The starting design is a 69-residue minibinder that lays its fourth strand alongside a strand of the target, a META domain-containing protein from Pseudozobellia sp. WGM2, and rests its helix on the neighbouring surface. All structures and binding effects here are computed rather than measured, and the predictions may be mistaken.

Target sequence: MKHLKWLLLSGMLLMLSCNSDDSTTDEETDNKLIGTWELLRHENIDGGSANESPAGESPITITFSPDNNYTGSTQNNEFDGEFENDEQSIILTKFVTTAVSETEWGTTFYNALGESTQENNLNIVLQYAISSDSLFLKYNETRRMLLIQK

Starting binder sequence: MEVEPIEVTAEDDVINLEVRIKLDDGTSYIEPVQLVKENGKYRVDVEPGQMFEVLEIAQEVVDELEAQQ

Backbone model:
């Protein structure tokens, strides 16, 4: 029994040597989500209908920071929390907001975040993709937000 | 689902709000909501899965309270 554990340990050690730290060290330094993004529109994933940001209203922005915190604002509110991401998903593990009544644009944004909540109801989970200066946040099966890097 | 405020208490920098949530099957329950004032504004930690309708009520309560000041 004890000799079998030693054989497994030797094999595991060789695999650890082949599995050097290359795969994990670049994610934090190359995280393209980090930065400030402005919401431009809500749109259908397959094209067609879109809701553009209104003229004359302060932009909605979100800033993702390297310390895994985010902050943002609408015309009437400020929000912040904690996030995690991998290559495909953003998880907002905390969402704290000021509680001022929103504009229609702000309400649509908050509702989109609410639609992206997983069935466990613990977190906001957004599927995302970054293309050039564009961030796409999918919040349901047919709709996404388009944000532009600032 | 129907959501209505049933109690609001304010003490210093804290608002305690209770909302009644009525489901389509006729059952109901009470959801407690706390807002804490920081830097001159009330803030709330939003439960993501259930509560953006409750956030609208919280926004209205804060607006009414601040209109009284």
């Amino acid at each position: 029994m004890k000799h079998l554990k030693w054989l497994l340990l030797s094999g595991m050690l060789l695999m650890l040597s082949c599995n050097s730290d290359d795969s994990t060290t670049d994610e934090e330094t190359d995280n393209k989500l980090i930065g400030t993004w402005e919401l431009l529109r809500h749109e259908n994933i397959d094209g067609g209908s879109a809701n553009e940001s209104p003229a004359g209203e302060s932009p909605i922005t979100i800033t993702f920071s390297p310390d895994n915190n985010y902050t943002g604002s609408t015309q009437n509110n400020e929000f912040d929390g904690e996030f995690e991401n991998d290559e495909q998903s953003i998880i907002l593990t905390k969402f704290v907001t000021t509680a001022v009544s929103e504009t229609e644009w702000g309400t649509t944004f908050y509702n989109a975040l609410g639609e992206s909540t997983q069935e466990n109801n613990l977190n906001i989970v957004l599927q995302y993709a970054i293309s050039s200066d564009s961030l796409f946040l999918k919040y349901n099966e047919t709709r996404r937000m388009l944000l532009i890097q600032k | 689902m129907e959501v209505e405020p049933i109690e609001v208490t304010a003490e210093d920098d804290v608002i305690n709000l209770e909302v009644r949530i009525k489901l389509d099957d006729g059952t109901s329950y009470i959801e407690p909501v706390q807002l804490v004032k920081e830097n001159g504004k009330y803030r709330v930690d939003v439960e993501p899965g259930q509560m953006f309708e409750v956030l609208e009520i919280a926004q209205e309560v804060v607006d009414e309270l601040e209109a009284q000041q």

Binder residues Y42, V44 and V46 form backbone hydrogen bonds with target A99, T97 and F95, respectively. On the same strand, K41 lies against target T98, D45 against V96, and R43 makes a salt bridge with D80. In the following loop, P48 sits among target T117, L122, N123 and I124. From the binder's helix, F52 and L55 meet target Y110, while Q59 and D63 hydrogen bond to the V100 backbone and S101. Each variant adds one mutation to the incumbent, the best design so far, and is compared with it.

There is reason to expect that F52V strengthens binding. The phenylalanine in the binder's helix lies against target Y110, L113 and G114. Valine keeps G114 and meets N111, while binder M51 comes into contact with Y110. A smaller side chain may let the two helices settle together more comfortably. This variant becomes the incumbent.

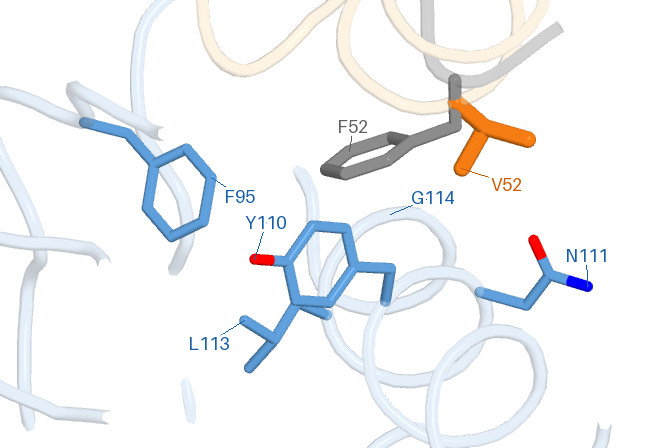
F52V near target Y110, N111, L113 and G114, with the old side chain gray, the new one orange and target residues blue. Each close-up shows one of several predicted models, with close polar atoms joined by dashes; the text counts only contacts that most of the models share.

Carrying V46I, the binder is predicted to bind better than the incumbent. This strand position keeps its backbone hydrogen bond with target F95, and binder G49 gains one with the backbone of target L122. Isoleucine is slightly longer than valine but also β-branched, so it plausibly preserves the strand while nudging the next loop into place. V46I is carried forward.

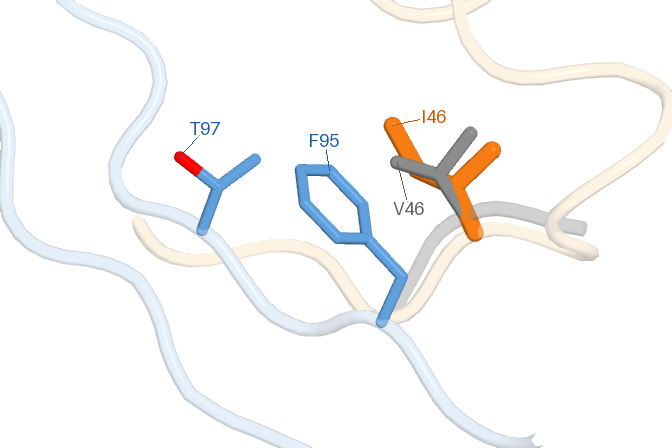
V46I with target F95 and T97.

For G49L, the binding outlook is likely very negative. The loop glycine's backbone bond with target L122 gives way to a leucine that only grazes G114. Binder I46 loses its bond with F95, and K41 trades its contacts with target N76 and V100 for a salt bridge with E78. Changes so far apart suggest that the whole binder shifts to accommodate a side chain here.

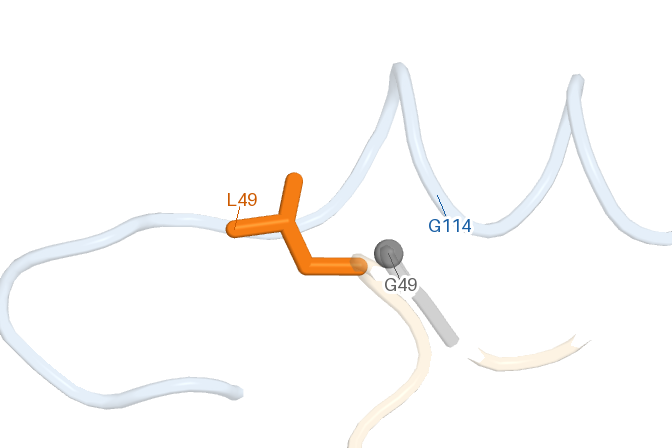
G49L with target G114, the old binder superimposed on the new pose.

After D45S, the binder likely binds as before. The strand aspartate rests against target V96, whereas serine only brushes F95 and V96. Neither the charge nor the fuller contact seems essential, and the incumbent stays.

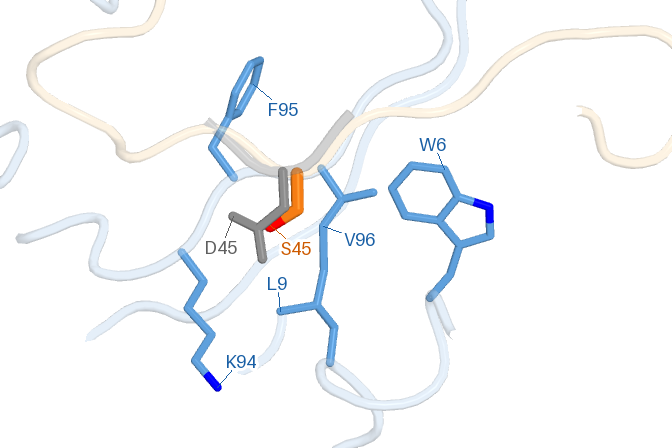
D45S with target residues including K94, F95 and V96.

D24N is expected to make binding neither stronger nor weaker. Neither residue at this binder loop position has a steady target contact, so removing the charge presumably matters little. The mutation is not kept.

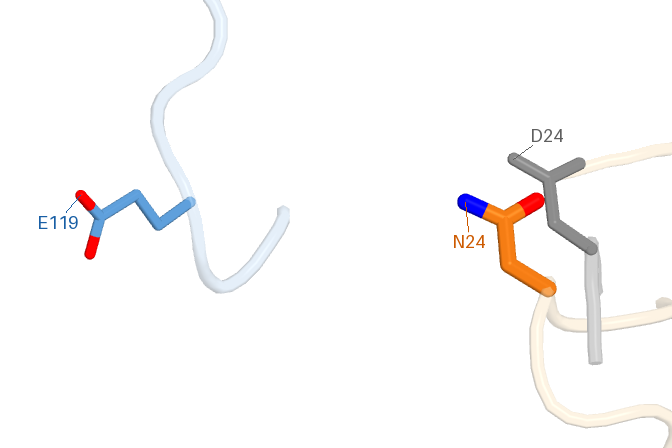
D24N with target E119.

With G49D, predicted binding is greatly impaired. Like leucine, aspartate loses the backbone bond with target L122 and only skims G114. Binder I46 again lets go of F95, and K41 again moves to E78. Since a greasy and a charged side chain do much the same thing, the likely requirement is glycine's small size or its freedom of backbone angles.

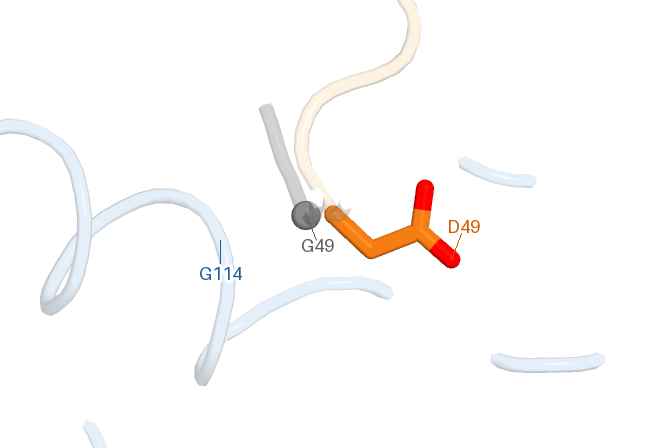
G49D with target G114, the old binder superimposed on the new pose.

The outlook for V62A is a large predicted loss of binding. Both residues at this helix position have only marginal contact with target A99, but binder L55 loses its contact with A99 and K41 its hydrogen bond to the backbone of target N76. Valine may act indirectly, helping to hold the binder's helix and strand in position. The incumbent stands.

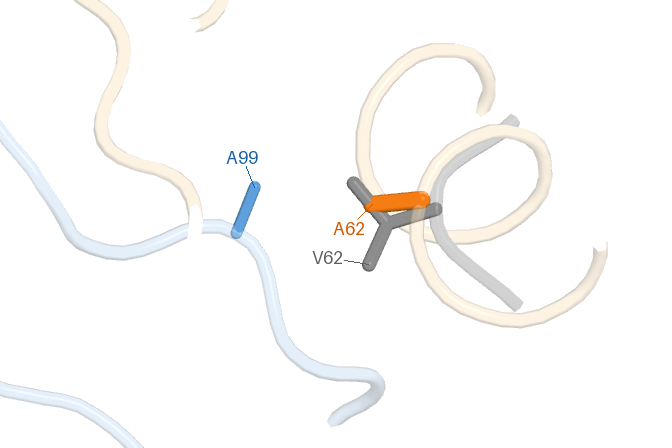
V62A with target A99.

After K41G, the binder likely binds far more loosely. The lysine hydrogen bonds to the backbone of target N76 and lies along T98 and V100, while glycine makes no lasting contact. The mutation removes both a polar tip and a long hydrocarbon stem, and glycine may also loosen the strand. K41 is retained.

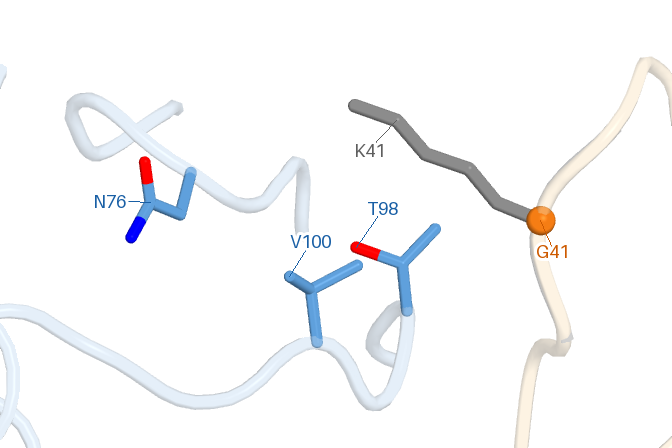
K41G with target N76, T98 and V100.

There is reason to expect much weaker binding from V62E. Glutamate, like valine, hardly reaches target A99. Binder K41 loses N76 and V100 and I46 loses its bond with F95, although R43 and V52 pick up contacts with target T97 and T107. Taken with V62A, this suggests that the position needs hydrophobic bulk, which neither replacement supplies.

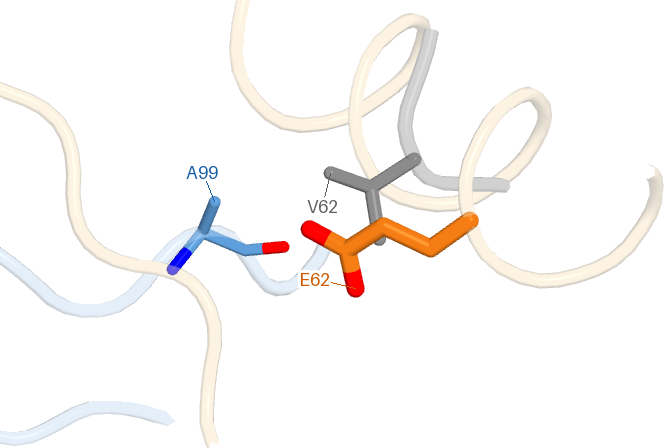
V62E with target A99.

Carrying P48F, the binder is predicted to be severely impaired in binding. In the incumbent, the loop proline nestles among target T93, K94, N123 and I124. Phenylalanine keeps I124, reaches F95 and makes a backbone hydrogen bond to T117, but gives up the rest, and binder K41 loses its bond to N76. Proline's compact, rigid ring probably shapes the loop in a way that a large aromatic side chain cannot.

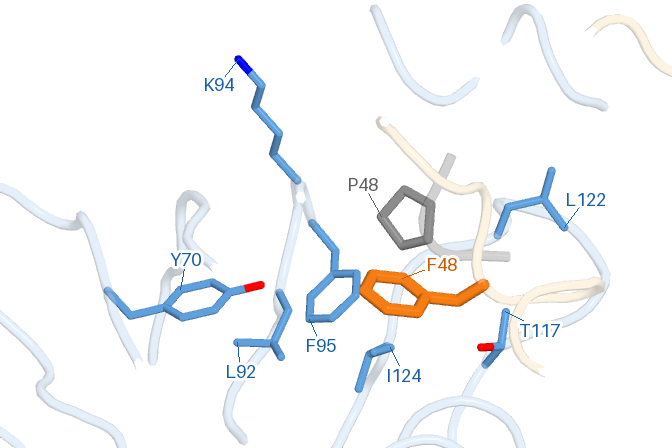
P48F with target residues including K94, F95, T117 and I124.

The predicted binding outlook for V44I is strongly negative. Isoleucine keeps the backbone bond with target T97 and adds side-chain contact there, but binder P48 loses K94 and G49 loses its bond with L122. The same substitution was favoured at position 46. Here the extra carbon may act as a wedge that displaces the loop, and valine stays.

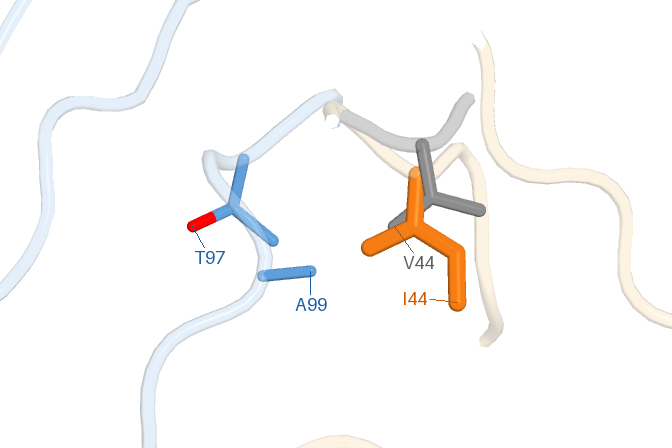
V44I with target T97 and A99.

After A58D, binding is likely far weaker. The helix alanine is only just in reach of target A99, and with aspartate no reliable pose emerges, so there are no new contacts to interpret. One possibility is that a charged group is poorly tolerated in a tight, nonpolar space. The incumbent is unchanged.

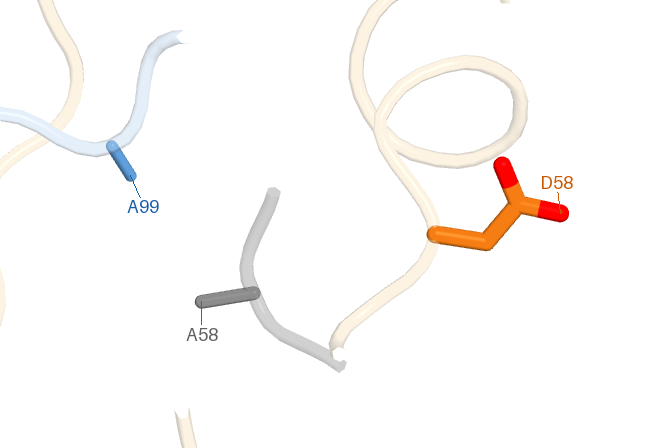
A58D with target A99, the variant superimposed on the earlier design's pose.

D45H is expected to weaken binding greatly. Histidine keeps aspartate's contact with target V96 and adds K94, while binder L55 loses A99. The contacts do not readily explain so large an effect. As serine is tolerated, the ring is a likelier cause than the missing negative charge.

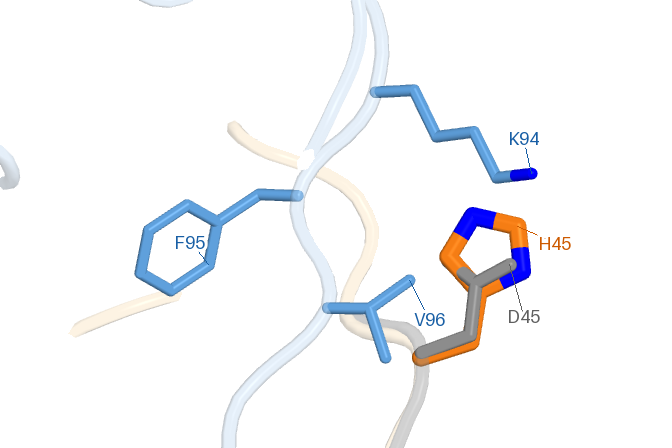
D45H with target K94, F95 and V96.

With M51L, the binder is predicted to improve on the incumbent. The helix methionine touches target F95, Y110, L113 and I124. Leucine keeps all but I124, and binder V52 loses G114, so added contact does not account for the gain. Leucine is less flexible and favours helices, which may suit this hydrophobic patch. This variant becomes the incumbent.

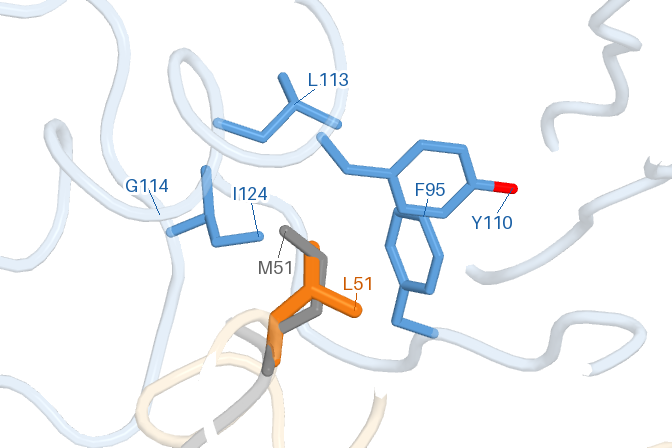
M51L with target F95, Y110, L113, G114 and I124.

For D45E, the binding outlook is likely neutral. Glutamate keeps target V96 and extends to K94, just as histidine does, so reaching K94 does not seem harmful in itself. The position appears to accept small or flexible polar side chains. D45 stays.

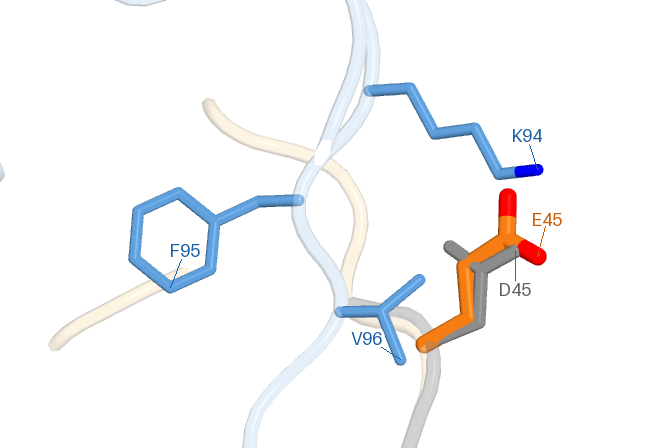
D45E with target K94, F95 and V96.

After D63A, the binder likely binds about as tightly as before. Alanine cannot make the aspartate's hydrogen bond to target S101 and only brushes that residue, while binder V52 regains G114. A bond at the rim of an interface competes with water and may be worth little. The mutation is not adopted.

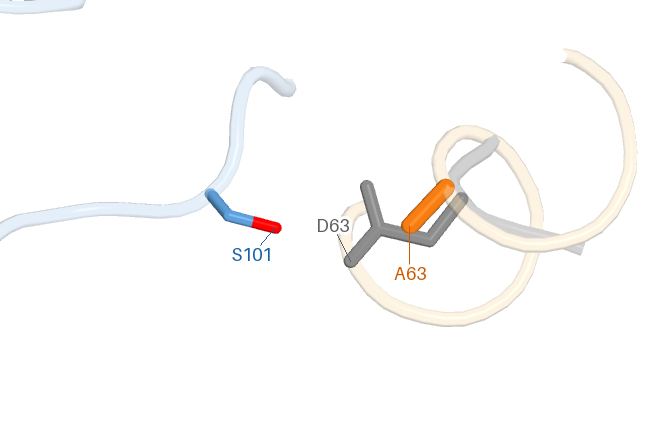
D63A with target S101.

There is reason to expect that M1L leaves binding as it is. Neither methionine nor leucine at the binder's N-terminus makes steady contact with the target, and the incumbent remains.

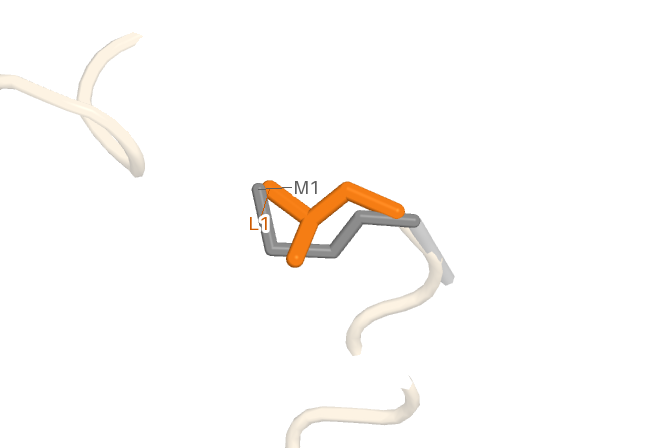
M1L, with no target residue close enough to be drawn.

Carrying D24N, this time alongside M51L, the binder is again unchanged in predicted binding. Aspartate has no steady target contact and asparagine only grazes target E119, apparently too lightly to matter. It is not carried forward.

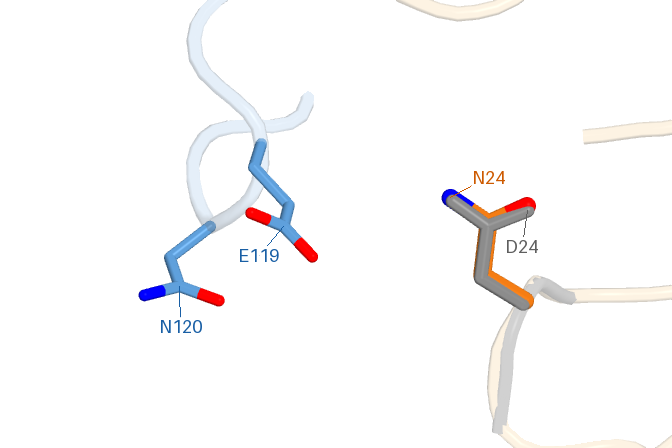
D24N with target E119 and N120.

The best design overall combines F52V, V46I and M51L. It is predicted to bind far better than the starting design, and its interface is modelled with confidence.

Final binder sequence: MEVEPIEVTAEDDVINLEVRIKLDDGTSYIEPVQLVKENGKYRVDIEPGQLVEVLEIAQEVVDELEAQQ

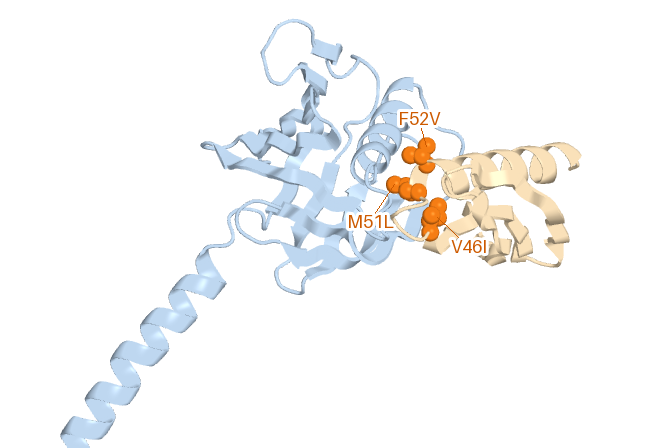
The final complex, with the target pale blue, the binder pale orange and the side chains that differ from the start as orange spheres.

Against this target, the predictions favor a binder strand whose backbone pairs with target F95, T97 and A99. That strand does best with valine at binder position 44, isoleucine at 46, and a lysine at 41 that reaches target N76, T98 and V100. R43 supplies a salt bridge to target D80, though no variant tests its worth. The following loop favors proline at 48 and glycine at 49, whose backbone bonds with target L122. In the binder's helix, the preferred side chains are aliphatic: leucine at 51 against target F95, Y110 and L113, and a small valine at 52 beside N111, with the untested L55 covering T97, A99 and Y110.

The predictions argue against side chains at binder position 49, rings such as phenylalanine at 48 or histidine at 45, extra bulk at 44, and glycine at 41. They also disfavor acidic residues at 58 and 62 and alanine at 62, even though these positions scarcely touch the target. Positions 1, 24 and 63 accept the substitutions tried, as 45 accepts serine or glutamate, with little change in predicted binding.